Designing a minibinder for an antibiotic biosynthesis monooxygenase

The target is an antibiotic biosynthesis monooxygenase from Pseudomonadota, or possibly one domain of it. The site considered here consists of part of a helix, a strand and the loop leading into that strand.

Target sequence: MIHVIAIITAKPGKRAEILKNFKDNVPAVHAEKGCIEYGATVDVEGGPFAKFGPDTFVVVEKWETMEDLKAHGASEHMKAYGAKNKDLVANRAVHVLSPA

Starting binder, 79 residues: GFVLRPGESEEARKRRFERYIGRLARRLERRLREARARGDAEEAKRLDDLIWALKMYSGQRPDEMSIRAVEEILREAEQ

The predicted pose of the binder on its target:
Amino acid sequence: MIHVIAIITAKPGKRAEILKNFKDNVPAVHAEKGCIEYGATVDVEGGPFAKFGPDTFVVVEKWETMEDLKAHGASEHMKAYGAKNKDLVANRAVHVLSPA
Amino acid sequence: GFVLRPGESEEARKRRFERYIGRLARRLERRLREARARGDAEEAKRLDDLIWALKMYSGQRPDEMSIRAVEEILREAEQ
């Protein structure tokens, strides 16, 4: 069981475009072997909570195995997704995690 | 190793880290090709996994955690 938290910061004004490309790619990712969860999240509106900000979104993922996560990163649909976003992303921080 | 420089902008630091990771990845890729050429499948898989892990830090801003992670990958590759 592998969890992933990917914190993606878009260039100013580009988050919506990246999220569209993300959503278009979701069906392909959900069809992958070992994909348990794969979805984009943003700050809740309102409330007293610390926020990542309007240019950031967080991908929350869950994979059956490390090999499944590796195959995901090497897939043609992820390469295409990455190419679409090449000039839209300002920063990316990926954390690969085990259940405690 | 990679060291942070006083006065370097975050963008310049990130680009320098990306180039550093790129040089390391190319070095490990040469070793991977050599392992495959000699039929060493265990070493080839080990190096392939390390290259994959290394490239996850490409495009990320360098900080203490990411620098340490990249250095650990290198240390494991040298074993």

On the target, Met66, Leu69 and Lys70 lie in the helix, Val89 in the loop, and Ala90 through Val96 in the strand. All structures and outcomes here are computational: a prediction, not an assay, decides each verdict. Each variant is made from, and compared with, the current lead, the best design so far. The first lead is the starting binder, which the calculation cannot place on the target with confidence.

Problem 1. What happens when Asp48Asn removes a negative charge from the binder's second helix?

Solution. The variant ranks lower. Asparagine keeps the size of aspartate, but neither design has a reliable pose, so contacts cannot explain the difference.

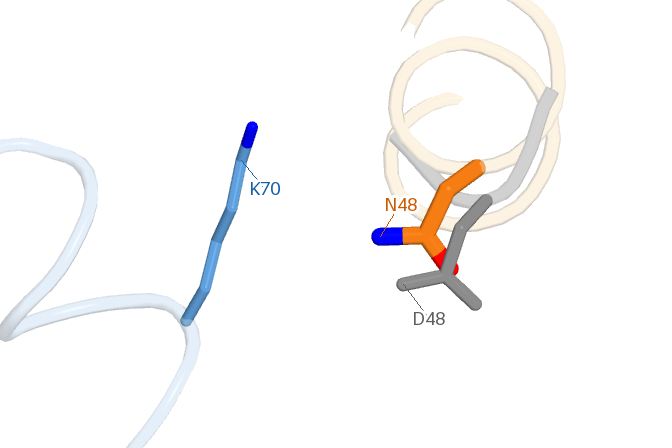
Asp48Asn is shown with target Lys70, with the old side chain in gray, the new one in orange and the target in blue. Each close-up shows one of several predicted models, with close polar atoms joined by dashes; the discussion ignores those that don't recur across predictions.

Problem 2. How does the binder fare with Lys14Trp in its first helix and Lys45Asn in its second?

Solution. Predicted binding is reduced. Two positive side chains give way to a bulky ring and a short amide. Placement remains uncertain, and the effects of the two swaps cannot be separated.

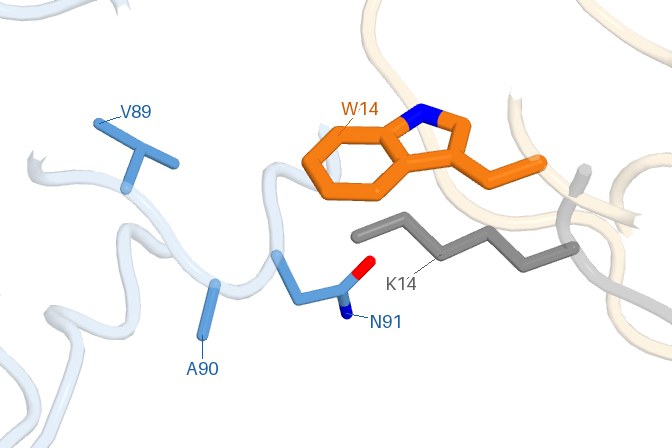
Lys14Trp is shown with target Val89, Ala90 and Asn91.

Problem 3. What follows from Trp52Leu in the binder's second helix together with Arg61Tyr in the loop after it?

Solution. The calculation disfavors the pair. One swap shrinks a hydrophobic side chain and the other trades a charge for a ring, but there is no dependable interface in which to interpret them.

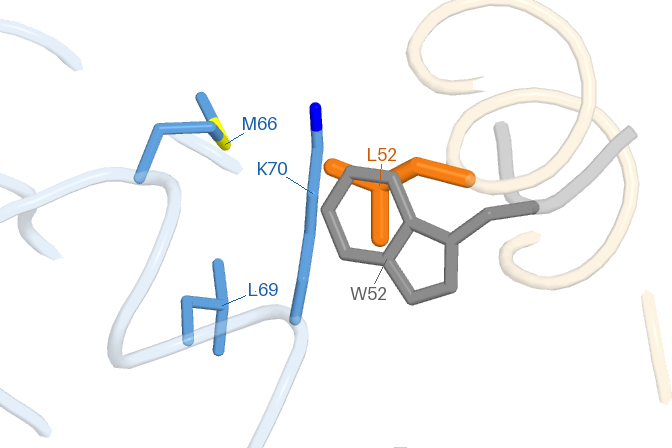
Trp52Leu is shown with target Met66, Leu69 and Lys70.

Problem 4. Asp49Glu lengthens an acidic side chain in the binder's second helix. What is the effect?

Solution. This variant ranks below the starting binder. The charge is the same and only its reach changes. With both poses uncertain, the reason remains open.

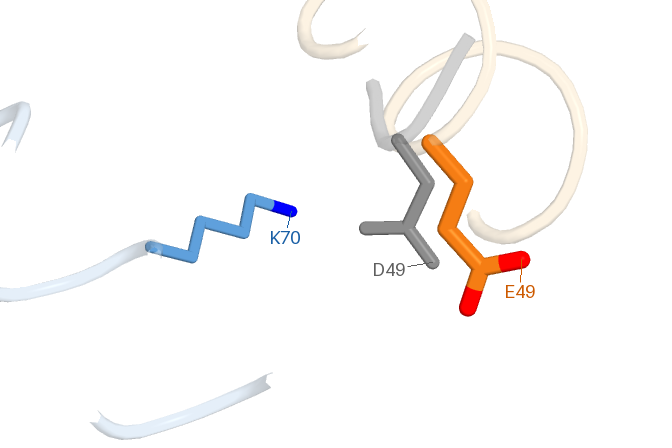
Asp49Glu is shown with target Lys70.

Problem 5. How do Lys14Arg in the binder's first helix and Met56Phe in its second affect the complex?

Solution. Together they are predicted to destabilize it. Position 14 stays positive and position 56 stays hydrophobic, though both change shape. The binder still has no settled position from which to read contacts.

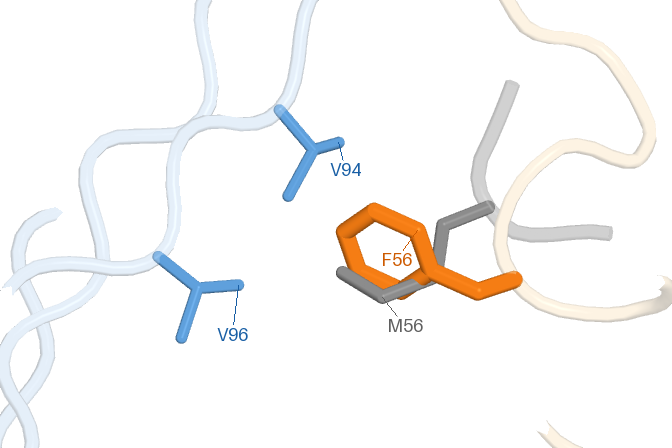
Met56Phe is shown with target Val94 and Val96.

Problem 6. What comes of combining Trp52Gln in the binder's second helix with Ser58Tyr in the following loop?

Solution. The combination ranks lower. A large aromatic residue becomes polar while a small polar one becomes aromatic, and the modelled placement is too doubtful to show which matters.

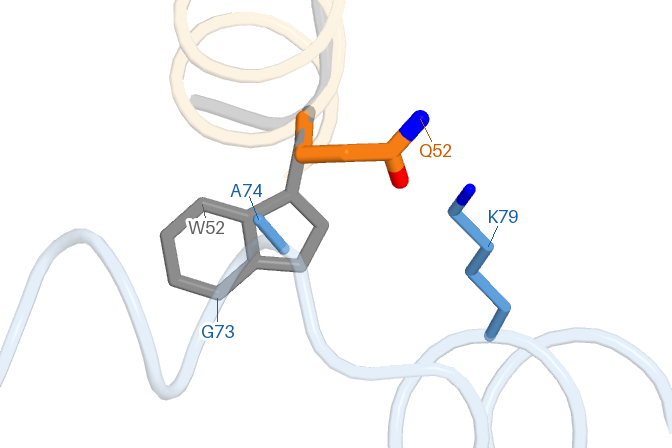
Trp52Gln is shown with target Gly73, Ala74 and Lys79, with the old binder laid onto the new pose.

Problem 7. Met56Trp and Gln60Phe put aromatic rings in the binder's second helix and the following loop. How does this variant compare?

Solution. It is disfavored by the calculation. The added hydrophobic bulk yields no trustworthy pose, and the starting binder remains the current lead.

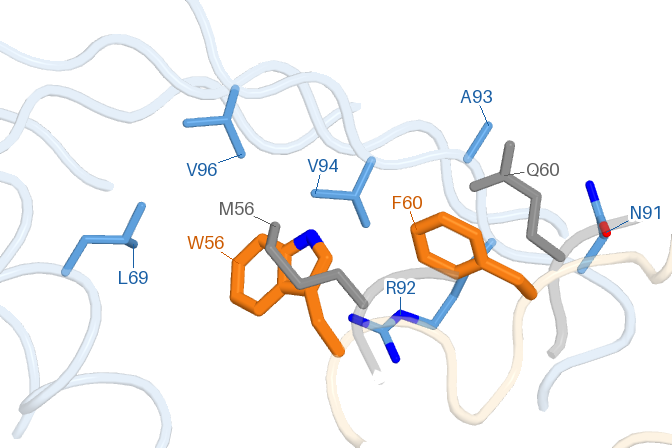
Met56Trp and Gln60Phe are shown with target Leu69, Asn91, Arg92, Ala93, Val94 and Val96.

Problem 8. What happens with Trp52Phe in the binder's second helix and Gln60Arg in the following loop?

Solution. Predicted binding is greatly improved, and both swaps are carried forward. The binder now adopts a well-defined pose. Its Phe52 rests against target Met66, Leu69 and Lys70, whose nonpolar surfaces, including the lysine's carbon chain, plausibly suit a phenyl ring. Binder Arg60 only grazes target Asn91, Arg92 and Ala93. This variant alone cannot divide the credit between the swaps.

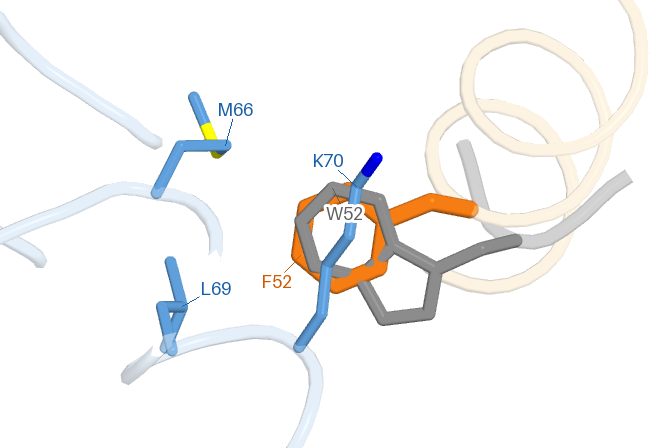
Trp52Phe is shown with target Met66, Leu69 and Lys70.

Problem 9. What does Glu11Phe do in the binder's first helix?

Solution. It is predicted to destabilize the complex severely. In the current lead, binder Glu11 forms a salt bridge with target Lys11. Phenylalanine cannot pair with that charge, and the pose becomes uncertain. Either the lost bridge or the new hydrophobic ring could be responsible.

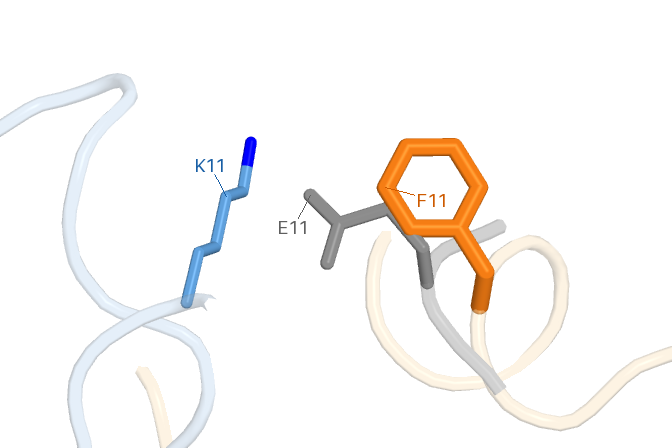
Glu11Phe is shown with target Lys11.

Problem 10. Arg15Glu reverses a charge in the binder's first helix. How does the prediction respond?

Solution. Predicted binding is essentially unchanged, and the swap is not kept. Binder Arg15 forms a salt bridge with target Asp87 but also sits near the positive target Lys11. Glutamate makes no steady contact, so losing an attraction and a repulsion may roughly cancel.

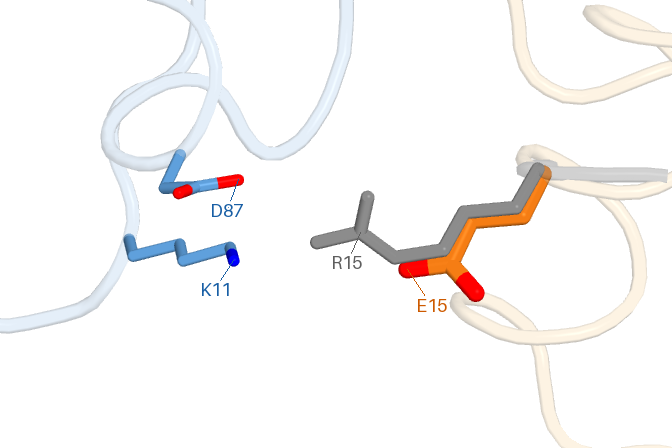
Arg15Glu is shown with target Lys11 and Asp87.

Problem 11. What is the result of Asp48Gln in the binder's second helix with Arg60Val in the following loop?

Solution. The variant ranks far lower. Neutral glutamine cannot reproduce the salt bridge from binder Asp48 to target Lys70, and a short, branched valine replaces the arginine that brushes the target strand. Confidence in the pose is lost, and either swap could be the cause.

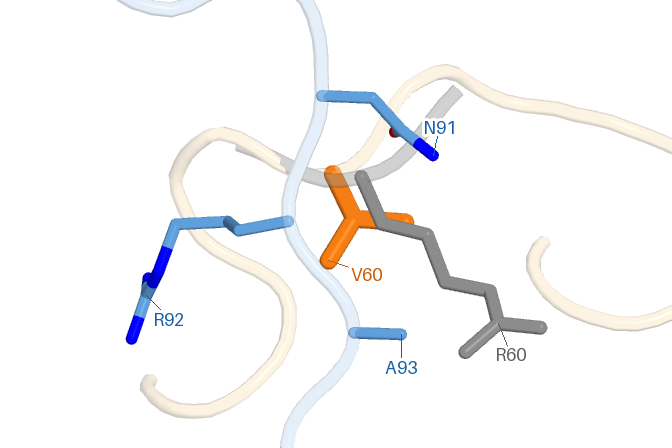
Arg60Val is shown with target Asn91, Arg92 and Ala93.

Problem 12. Phe52Trp restores the original residue in the binder's second helix, while Arg61Lys alters the loop. How does the pair fare?

Solution. The calculation disfavors it. Binder Trp52 covers target Met66, Leu69 and Lys70, as phenylalanine does, and also reaches target Val96, which binder Met56 stops contacting. Binder Lys61 keeps arginine's packing and backbone hydrogen bond with target Asn91 but loses the hydrogen bond to the backbone of target Ala90, as does binder Lys14. The larger ring may crowd its neighbor, although neither swap is isolated.

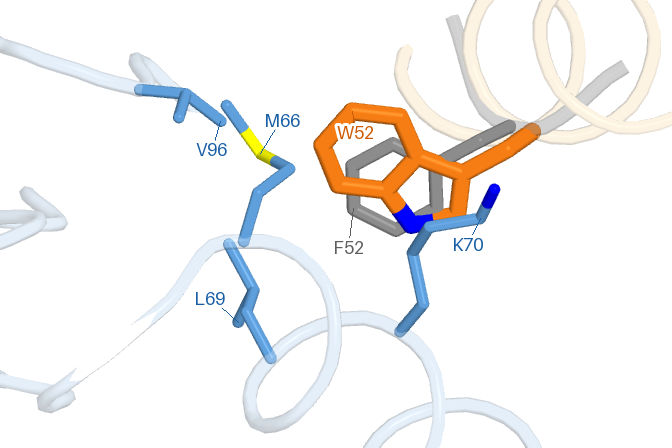
Phe52Trp is shown with target Met66, Leu69, Lys70 and Val96.

Problem 13. What happens when the only swap is Arg60His in the binder's loop?

Solution. Predicted binding is sharply reduced. Arginine makes only light contact with target Asn91, Arg92 and Ala93, yet with histidine the binder can no longer be placed reliably. Arginine's length or positive charge may matter, but its contacts do not explain so large an effect.

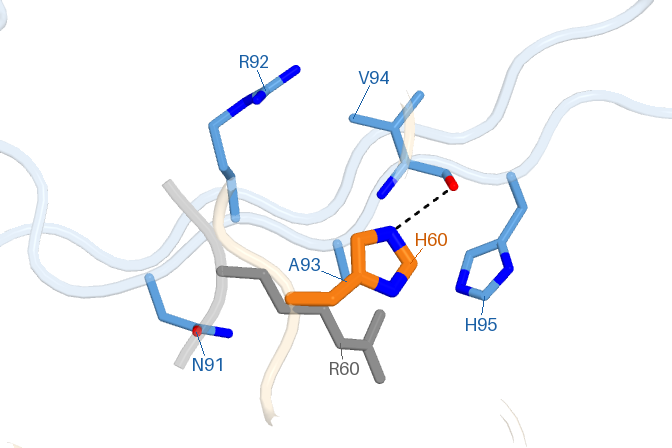
Arg60His is shown with target Asn91, Arg92, Ala93, Val94 and His95.

Problem 14. How does the binder respond to Met56His in its second helix and Arg61Tyr in the following loop?

Solution. This pair is strongly disfavored by the calculation. In the current lead, binder Met56 lies against target Val94 and Val96, while binder Arg61 hydrogen-bonds to target Ala90 and Asn91. The variant has no reliable pose. Polar histidine may suit the valines poorly, or tyrosine may fit badly along the strand.

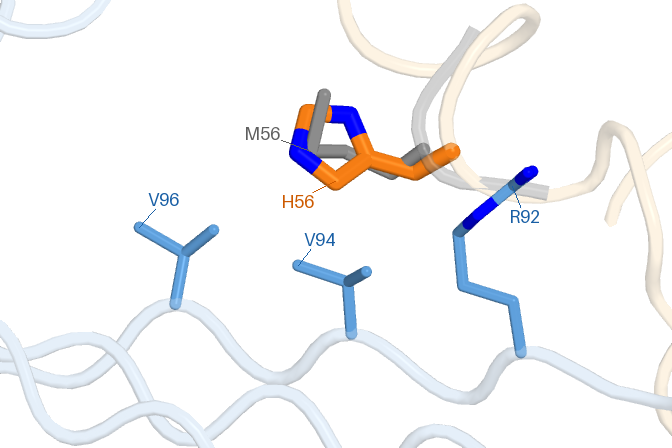
Met56His is shown with target Arg92, Val94 and Val96.

Problem 15. What follows from Arg13Ala in the binder's first helix together with Gly59Glu in the loop after its second?

Solution. The swaps are predicted to stabilize the complex, and both enter the current lead. Binder position 13 has no steady target contact before or after. Binder Glu59 keeps glycine's backbone-to-backbone hydrogen bond with target Arg92 and adds packing against that residue. An acidic side chain beside arginine is a plausible benefit, but alanine, which favors helices, may also contribute.

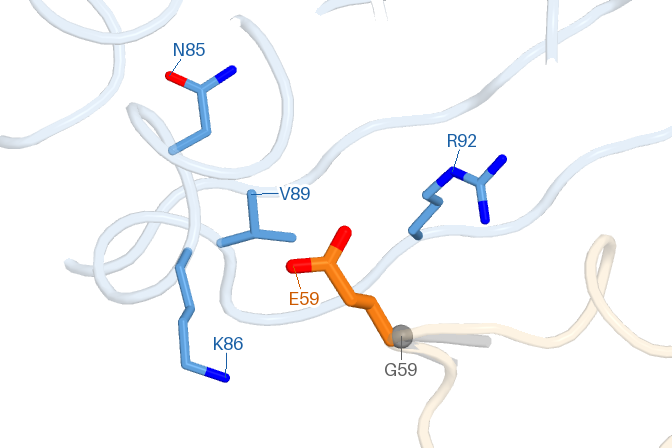
Gly59Glu is shown with target Asn85, Lys86, Val89 and Arg92.

Problem 16. Tyr57Leu replaces a ring with an aliphatic side chain in the binder's second helix. What is the effect?

Solution. The variant ranks higher and becomes the current lead. Neither residue contacts the target steadily. Elsewhere, binder Glu11 loses its salt bridge with target Lys11, and binder Met56 loses contact with target Val94. Contacts do not explain the gain, though leucine might suit the binder's own fold. The result also suggests that the lost bridge alone does not account for Glu11Phe.

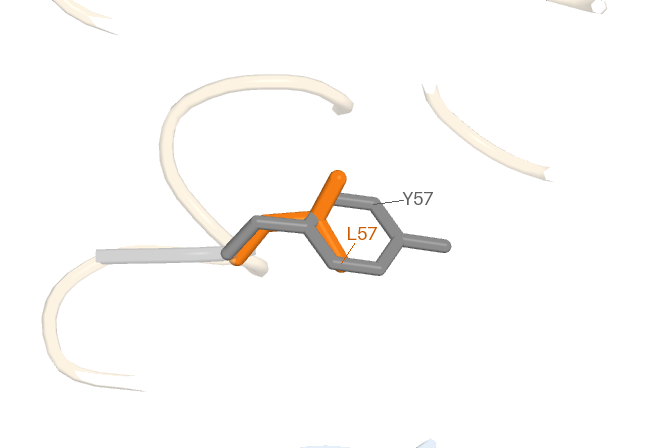
Tyr57Leu is shown with no target residue close enough to draw.

Problem 17. What do Lys55Gln in the binder's second helix and Arg61Gln in the following loop do together?

Solution. Predicted binding stays about the same, so the current lead stands. Either residue at binder position 55 just skims target Arg92. Binder Gln61 gives up the hydrogen bond to target Ala90 and the packing against target Asn91 but retains the backbone hydrogen bond to Asn91. That backbone contact may be the more important part.

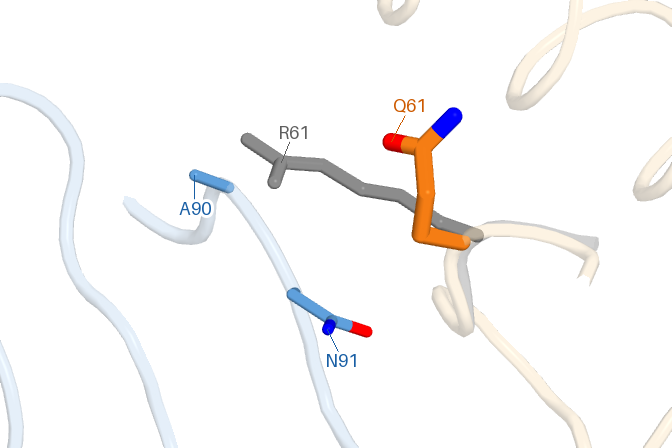
Arg61Gln is shown with target Ala90 and Asn91.

Problem 18. What happens when Glu71Asn removes a negative charge from the binder's third helix?

Solution. Predicted binding is improved, and the swap is kept. Position 71 has no steady target contact in either form, but the interface shifts elsewhere. Binder Arg60 now lies against target Arg92 and hydrogen-bonds to target His95, which binder Met65 also contacts. The salt bridge from binder Lys45 to target Glu67 disappears, as does the hydrogen bond from binder Arg61 to target Ala90. The benefit is probably indirect, perhaps through a closer fit along the strand.

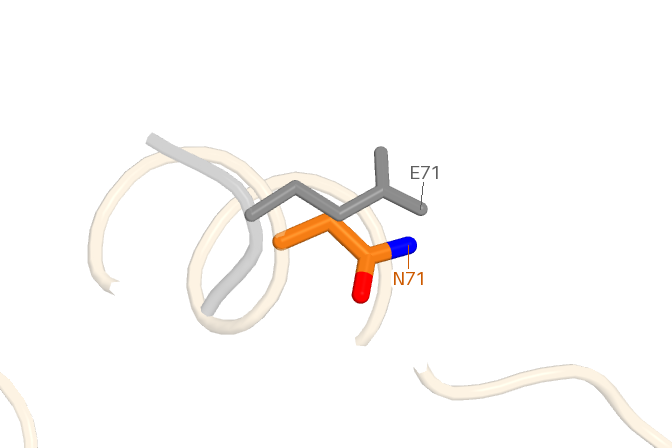
Glu71Asn is shown with no target residue close enough to draw.

This last variant is the overall best. It carries Arg13Ala, Trp52Phe, Tyr57Leu, Gly59Glu, Gln60Arg and Glu71Asn, ranks far higher than the starting binder, and has a confidently predicted interface.

Final binder: GFVLRPGESEEAAKRRFERYIGRLARRLERRLREARARGDAEEAKRLDDLIFALKMLSERRPDEMSIRAVNEILREAEQ

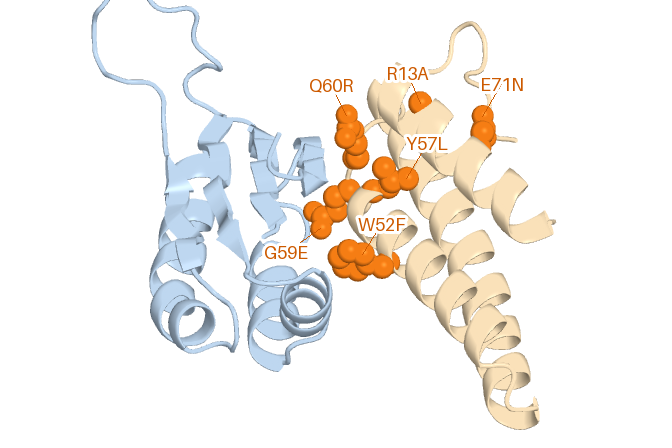
The whole final complex is shown with the target in pale blue, the binder in pale orange and the side chains that differ from the start as orange spheres.

Against this target, the predictions favor a binder helix that offers hydrophobic side chains with acidic ones beside them. Binder Phe52 meets target Met66, Leu69 and Lys70, binder Met56 meets target Val96, and binder Asp48 and Asp49 form salt bridges with target Lys70.

They also favor a loop, binder positions 58 to 61, that makes backbone hydrogen bonds with target Asn91 and Arg92. Arginine is the best-supported choice at position 60, where it reaches target His95. Glutamate at 59 adds packing, while position 61 appears to accept glutamine as well as arginine. On either side, binder Lys14 hydrogen-bonds to the backbone of target Val89 and Ala90, and binder Met65 rests against target His95. Away from direct contact, the calculation prefers leucine at binder position 57 and asparagine at 71.

The clearest binder swaps to avoid in these predictions are Arg60His and Glu11Phe. Asp48Asn and Asp49Glu also rank lower, though in designs with uncertain poses. Ring-bearing residues at 56, tyrosine at 61, and leucine, glutamine or tryptophan at 52 deserve caution, but each is disfavored only in combination with another swap.